# Side-chain swaps in a minibinder against a YegJ family protein

The target is a YegJ family protein from *Mesorhizobium*.

Target sequence: MTAATAQALARLDEFLALSEAPPPGTDRFKLKVKVRDGNVTEHFWVIPFRRTETGFVGILANEPEEVHNVVLGQNIEFTRDDVSDWGYTRDGRQVGSFTVCVMFKRISKEEADTMRDKYGFDC

Starting binder: MKILKQAREVFKEYGVDFSEAEKVYKEKGMSIQDFMLYLRKWLKKNSDDKEMYKKISALYLLAMMQ

Here is the predicted structure of the unmutated complex.
């Protein structure tokens, strides 16, 4: 488990509470979810989502690159143990998305600034 | 469209063979993020075309968002 995922999971209950009672100016609440296909695991943003009696259900928002058992736009069921990140938008700025924020340290300052401006990241 | 497909189309646009790179991706079982990093490094070593590098770098950054 990465440090970024650990950050996300430490605050997951806070995020879920917020998503269920969104303050003004917040939207685009999403979960990052692991999907396994044999020996392959791929992560996907899921938005929108809702809680169920046994976990969650939501819409897979990324095109699969490695797995073959899901498709873009599919309604998938998952549990808390499948969650690897979360994110939402507050007044046009990204909150959470810790796994994306880590990547800004691996690219040039110019590239990171461009991505921050384009996608509304402060990290 | 899949990031892999977009990368293949960029290679085709610039006349660079993609088959060996695609074989590496599939045989090593790497994530799309790791593959796009591999492609950036490969291009830095094997091509002087800055516009191709910029296009592949944009796809790499897109992969990082996932």
């Amino acid at each position: 488990m990465t440090a970024a995922t650990a950050q996300a999971l430490a605050r997951l209950d806070e995020f879920l509470a917020l998503s269920e009672a969104p303050p003004p100016g917040t939207d685009r609440f999403k979960l990052k979810v692991k999907v396994r296909d044999g020996n392959v695991t791929e992560h996907f943003w899921v938005i929108p989502f809702r809680r169920t009696e046994t976990g969650f259900v939501g819409i897979l928002a990324n095109e699969p690159e490695e797995v073959h058992n899901v498709v873009l736009g599919q309604n998938i069921e998952f549990t808390r143990d499948d969650v690897s990140d979360w994110g939402y938008t507050r007044d046009g700025r990204q909150v959470g998305s810790f796994t994306v924020c880590v990547m800004f340290k691996r690219i040039s300052k110019e590239e990171a600034d461009t991505m921050r401006d384009k996608y509304g990241f402060d990290c | 469209m899949k990031i892999l497909k977009q990368a293949r189309e960029v290679f085709k646009e610039y006349g660079v063979d993609f088959s060996e790179a695609e074989k590496v991706y599939k045989e090593k079982g790497m994530s799309i993020q790791d593959f796009m990093l591999y492609l950036r490094k490969w291009l830095k070593k094997n091509s002087d075309d800055k516009e191709m590098y910029k296009k592949i770098s944009a796809l790499y950054l897109l992969a990082m968002m996932q």

All structures here, and all verdicts on whether a swap strengthens, weakens or preserves binding, are computed rather than measured.

## 1. Leu61 to Trp

Binder Leu61, in helix 4, rests against target Ile107, Glu111 and Met115. If Trp here were the only difference from the starting design, our first incumbent, would binding remain the same?

Prediction: Yes, about the same, so Leu61 stays. Trp touches the same three residues, which suggests that this largely nonpolar patch accepts extra bulk without rewarding it.

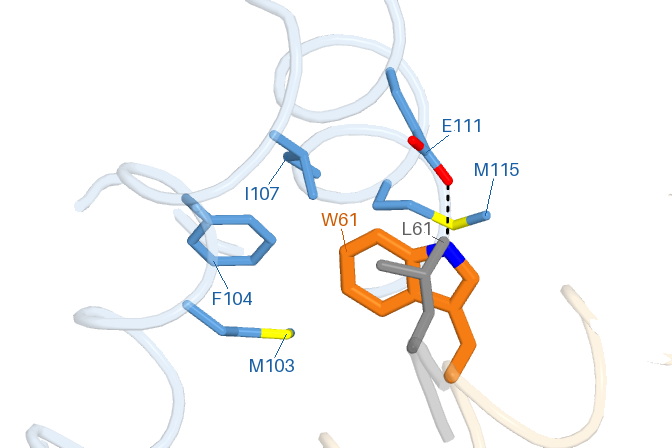
Leu61 to Trp, with the old side chain gray, the new one orange, and target residues including Ile107, Glu111 and Met115 blue. In every panel, a dashed line is a polar contact in that particular model; a bond that most other predictions lack is treated as absent in the text.

## 2. Arg40 to Leu

Binder Arg40, in helix 3, forms a salt bridge with target Glu111. Is swapping it for Leu harmful or helpful?

Prediction: Neither, apparently, and Arg40 is kept. Leu loses the bridge and only grazes target Ile107. The binder shifts, bringing its Tyr53 against target Ser108 and Glu111, which may offset losses here and at the binder's C-terminus.

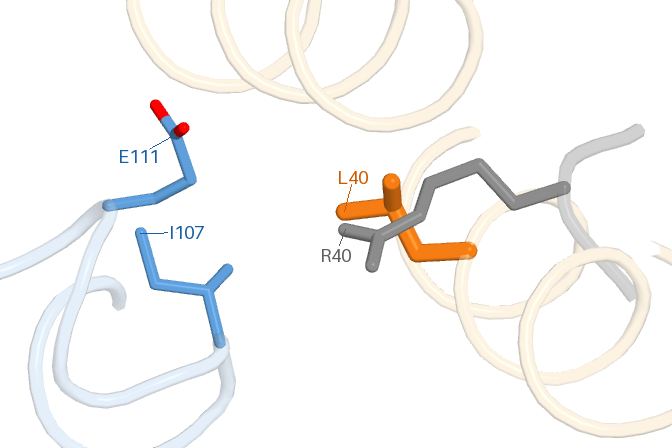
Arg40 to Leu, beside target Ile107 and Glu111.

## 3. Ile32 to Arg

Binder Ile32, in helix 3, lies against target Glu65 and makes a backbone hydrogen bond to Glu66. Is the Arg mutant a stronger binder than the incumbent?

Prediction: No, far weaker, so Ile32 stays. The mutant cannot be placed reliably on the target, leaving no contacts to explain the drop.

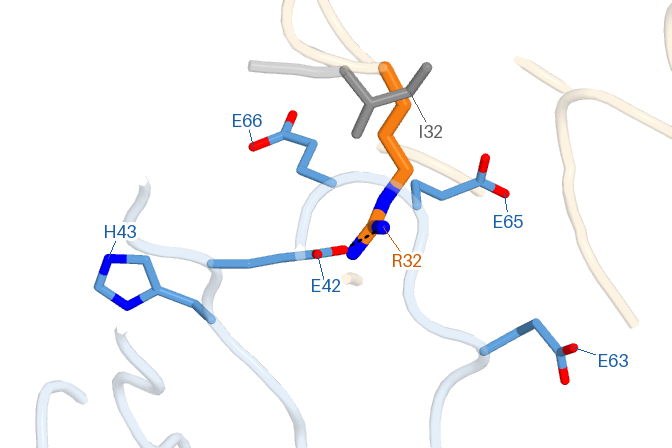
Ile32 to Arg, near target Glu42, Glu65 and Glu66.

## 4. Lys2 to Tyr

Binder Lys2, in the N-terminal loop, touches target Glu63. What outcome is expected from swapping it for Tyr?

Prediction: Binding is likely impaired relative to the incumbent, which stands. The mutant's placement is uncertain, so a poor fit between the aromatic ring and this acidic loop is only a guess.

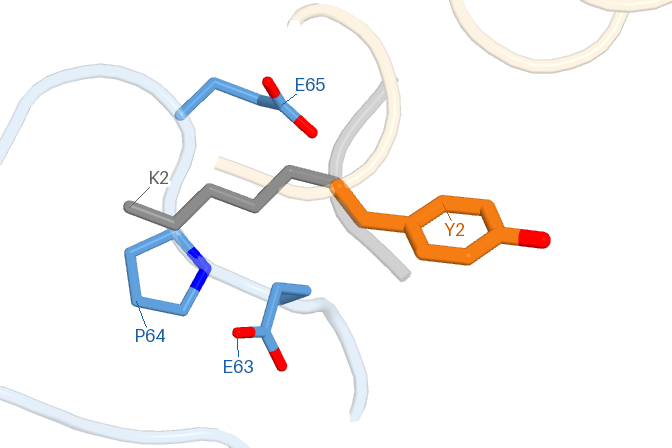
Lys2 to Tyr, beside target Glu63, Pro64 and Glu65.

## 5. Met64 to Leu

Binder Met64, in helix 4, sits against target Met103. If Leu here were the only difference from the incumbent, would binding remain the same?

Prediction: Yes, roughly, and Met64 remains. Leu also reaches target Met103, so another nonpolar side chain seems adequate, although binder Tyr25 loses its hydrogen bond to target Glu66 and binder Met65 parts from target Phe121.

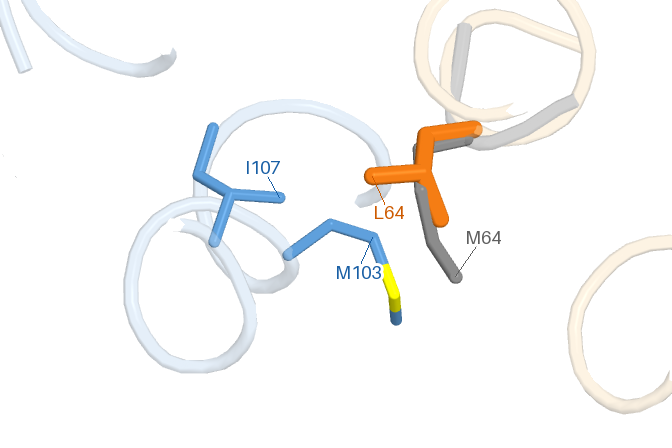
Met64 to Leu, with target Met103 and Ile107.

## 6. Gln66 to Asp

Gln66, the binder's C-terminal residue, touches target Asn62 and makes a backbone hydrogen bond to Lys32. Is a swap to Asp harmful or helpful?

Prediction: Very harmful, apparently, so Asp is dropped. No dependable bound arrangement emerges. One plausible cause is repulsion between the added carboxylate and the target's nearby glutamates.

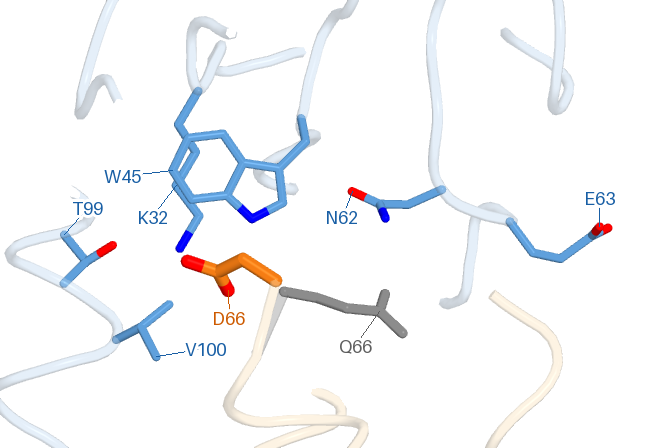
Gln66 to Asp, overlaid on the incumbent's pose, with target Lys32, Asn62 and Glu63.

## 7. Lys2 to Ser

Ser replaces binder Lys2, the loop residue lying against target Glu63. Is this mutant a stronger binder than the incumbent?

Prediction: Yes, stronger, and it becomes the incumbent. Ser only brushes target Glu63, Pro64 and Glu65, so contacts do not explain the gain. Taken with the Tyr result, it suggests that a small side chain fits more easily here.

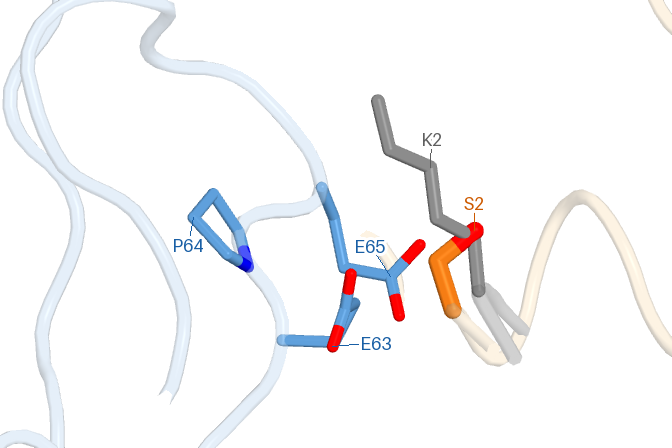
Lys2 to Ser, beside target Glu63, Pro64 and Glu65.

## 8. Ile32 to Arg

With Ser2 in place, binder Ile32 still touches target Glu65 and bonds through its backbone to Glu66. What outcome is expected from Arg in this setting?

Prediction: Binding is likely impaired, and Ile32 stays. Arg keeps the contact with target Glu65 and adds a salt bridge to Glu42, but loses the backbone bond, while contacts elsewhere come and go. The new charge pair probably cannot make up for a poorer seat on the target's loop.

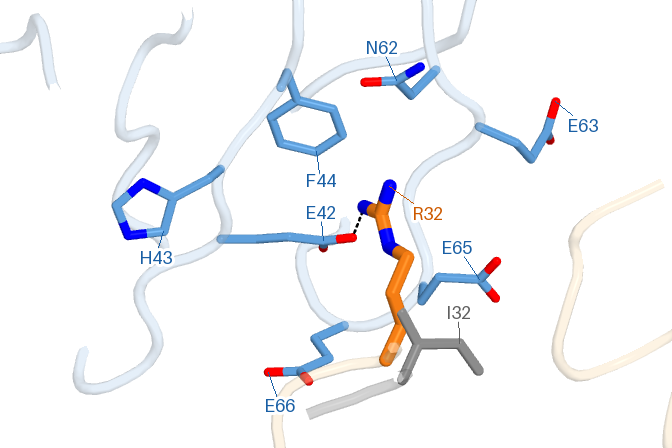
Ile32 to Arg, with target residues including Glu42, Glu65 and Glu66.

## 9. Gln66 to Arg

Binder Gln66 meets target Asn62 and, through its backbone, Lys32. If Arg here were the only difference from the incumbent, would binding remain the same?

Prediction: No, it would increase, and Arg66 is carried forward. Arg preserves both contacts, adds salt bridges to target Glu42 and Glu65, and hydrogen-bonds to the backbone of Glu63. A long, positive side chain seems to complement this acidic patch, consistent with how poorly Asp fares.

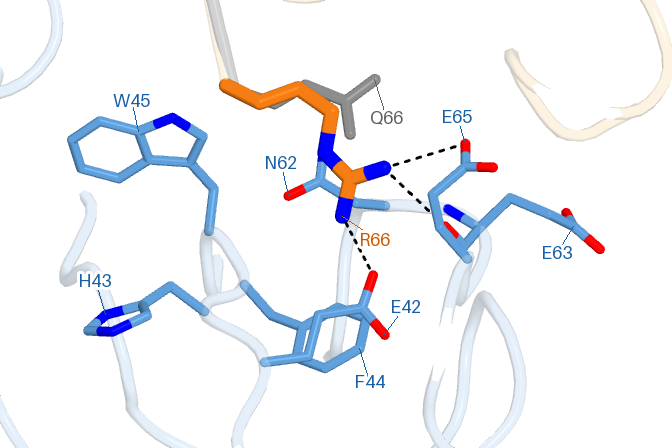
Gln66 to Arg, among target Glu42, Asn62, Glu63 and Glu65.

## 10. Met65 to Trp

Binder Met65, in helix 4, nestles against target Met115, Tyr119 and Phe121, with a backbone hydrogen bond to Trp45. Is swapping it for Trp harmful or helpful?

Prediction: Very harmful, apparently, so Met65 is retained. Trp touches the same three side chains but loses the hydrogen bond. Its rigid double ring may be too large to settle into this hydrophobic pocket.

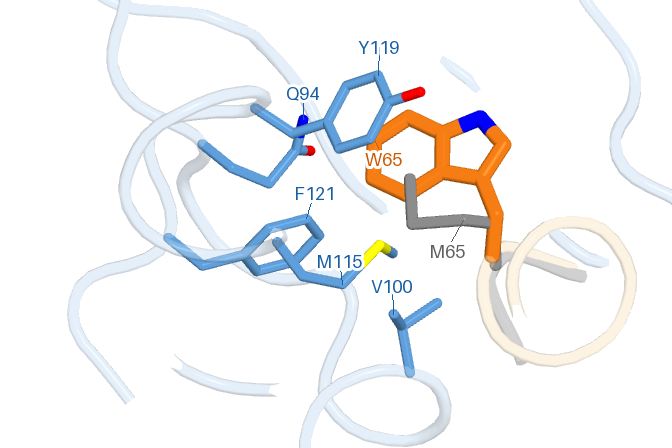
Met65 to Trp, with target Val100, Met115, Tyr119 and Phe121.

## 11. Met64 to Asp

Asp replaces binder Met64, which leans on target Met103. Is this mutant a stronger binder than the incumbent?

Prediction: No, far weaker, and Met64 stays. There is no trustworthy bound structure to inspect. Since Leu is tolerated, the likely cost is putting a charged group against a nonpolar surface.

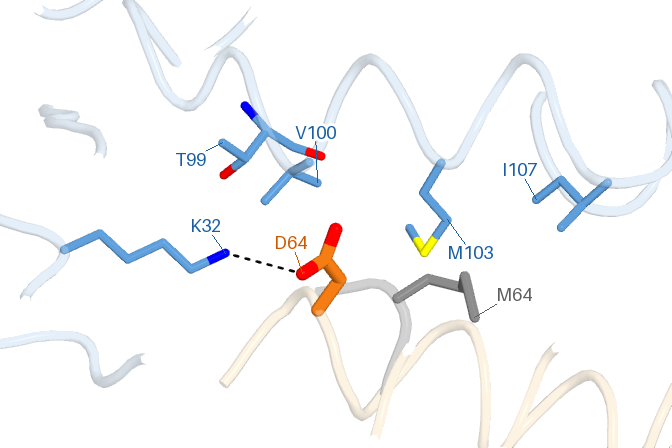
Met64 to Asp, near target Val100, Met103 and Ile107.

## 12. Leu4 to Thr

Binder Leu4, in helix 1, makes a backbone hydrogen bond to target Glu65. What outcome is expected from a swap to Thr?

Prediction: Binding is likely improved, and Thr4 joins the incumbent. The backbone bond persists, and the hydroxyl adds another to the same glutamate. That second polar link probably accounts for the gain.

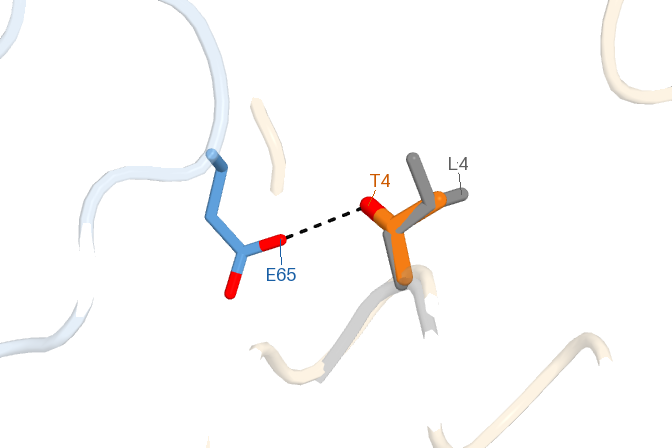
Leu4 to Thr, beside target Glu65.

## 13. Met65 to Gly

Binder Met65 contacts target Met115, Tyr119 and Phe121 while its backbone bonds to Trp45. If Gly here were the only difference from the incumbent, would binding remain the same?

Prediction: No, it would decrease sharply, so Met65 stays. Gly scarcely reaches target Trp45, Val100 and Met115. Removing the side chain presumably empties the pocket and may also loosen the binder's helix.

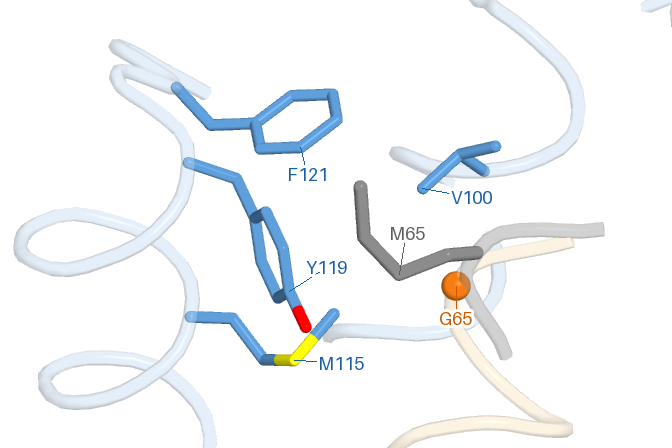
Met65 to Gly, with target Val100, Met115, Tyr119 and Phe121.

## 14. Met65 to Phe

Phe replaces binder Met65 in the pocket lined by target Met115, Tyr119 and Phe121. Is this swap harmful or helpful?

Prediction: Neither, apparently, and the incumbent is unchanged. Phe contacts target Val100, Phe104, Ile107, Met115 and Phe121, giving up Tyr119 and the backbone bond to Trp45. Broader nonpolar packing may compensate, so that bond does not appear indispensable.

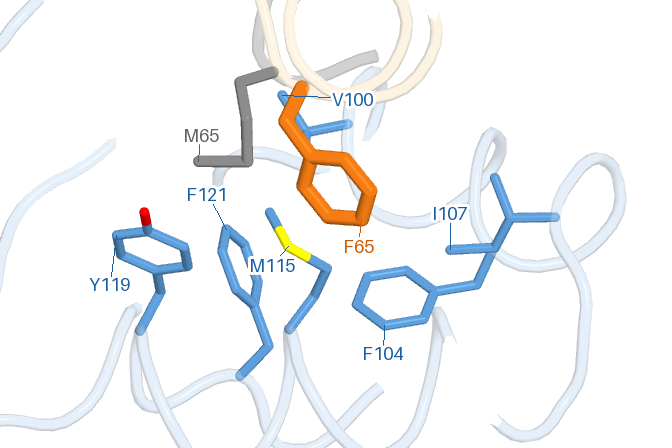
Met65 to Phe, among target Val100, Phe104, Ile107, Met115, Tyr119 and Phe121.

## 15. Ser31 to Asn

Binder Ser31, in the loop before helix 3, makes only glancing contact with target Glu66. Is the Asn mutant a stronger binder than the incumbent?

Prediction: Yes, stronger, and Asn31 is adopted. Asn also just skims target Glu66, so contacts offer no explanation. It might steady the binder's turn into helix 3.

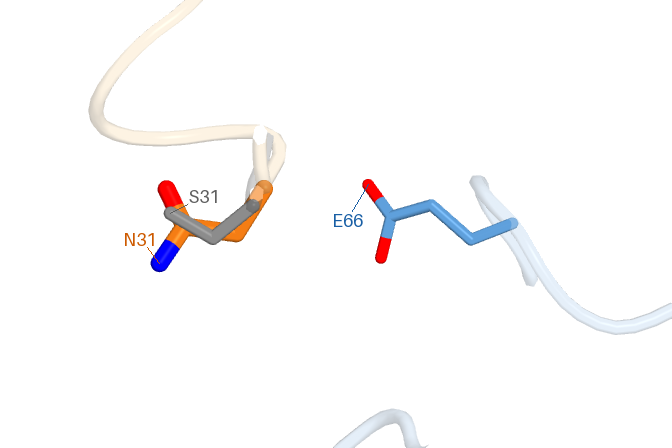
Ser31 to Asn, near target Glu66.

## 16. Met30 to Arg

Binder Met30, in the same loop, hardly reaches target Glu66. What outcome is expected from swapping it for Arg?

Prediction: Binding is likely impaired, so Met30 remains. Arg lies against target Glu66 and forms a salt bridge with it. Despite further gains elsewhere, binder Ile32 loses its backbone bond to that glutamate, and binder Tyr60 and Leu61 lose packing against target Ile107 and Glu111, respectively. These losses may outweigh the additions.

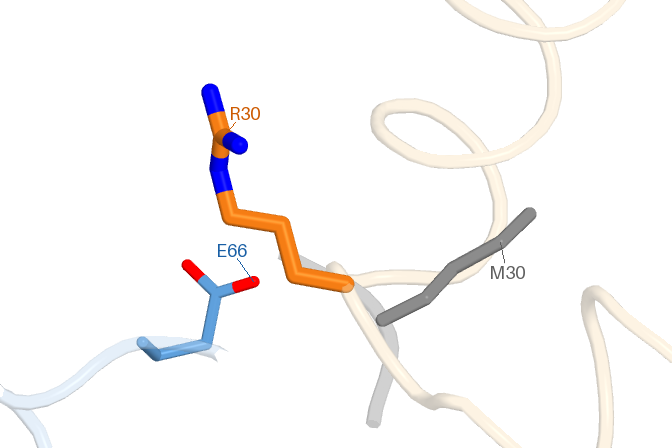
Met30 to Arg, near target Glu66.

## 17. Ile32 to Arg

Now next to Asn31, binder Ile32 retains its contact with target Glu65 and its backbone bond to Glu66. If Arg here were the only difference from the incumbent, would binding remain the same?

Prediction: No, it would decrease greatly, and Ile32 is kept. Arg again touches target Glu65 and pairs with Glu42 while losing the backbone bond. Binder Tyr25 also loses packing against target Glu66, and binder Met65 its bond to target Trp45, suggesting that the disturbance spreads across the interface.

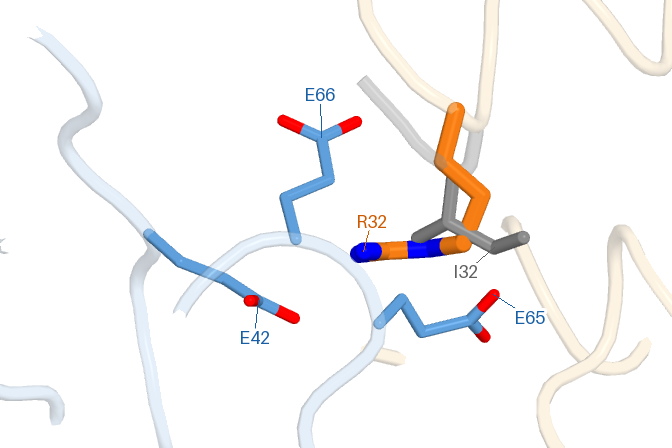
Ile32 to Arg, beside target Glu42, Glu65 and Glu66.

## What this target wants from a binder

The best design of the series combines Lys2 to Ser, Leu4 to Thr, Ser31 to Asn and Gln66 to Arg. It is predicted to bind far better than the starting design, and its interface is modelled with confidence.

Final binder: MSITKQAREVFKEYGVDFSEAEKVYKEKGMNIQDFMLYLRKWLKKNSDDKEMYKKISALYLLAMMR

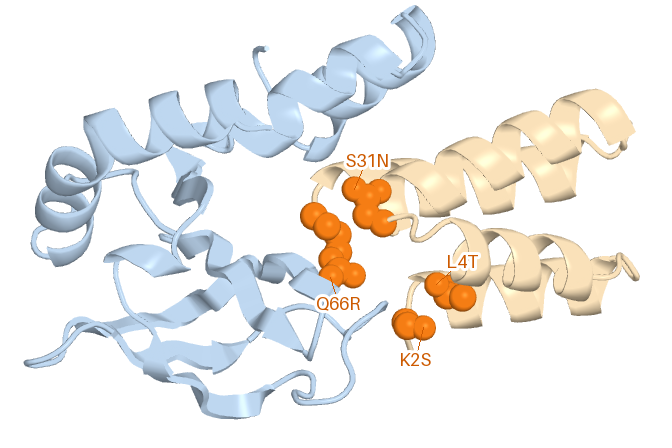
The whole final complex, with the target pale blue, the binder pale orange, and side chains that differ from the start as orange spheres.

Along the target's acidic stretch, the predictions favor well-placed polar partners. Binder Arg66 reaches target Glu42 and Glu65, and binder Thr4 bonds to Glu65 through both backbone and hydroxyl. Binder Tyr25 and the Ile32 backbone hold target Glu66. A small Ser at binder position 2 and Asn at 31 are also favored, for less clear reasons.

Against the target's hydrophobic surface, including Met103, Ile107, Met115, Tyr119 and Phe121, the predictions favor nonpolar side chains on binder helix 4: Leu or Trp at 61, Met or Leu at 64, and Met or Phe at 65. Nearby, binder Asp34 and Arg40 form salt bridges with target Arg106 and Glu111, though the Arg40 bridge appears replaceable.

On the binder, the predictions argue against Asp at 64 or 66, Gly or Trp at 65, and Tyr at 2. They also disfavor Arg at 30 or 32, where a new salt bridge comes with the loss of the backbone bond to target Glu66.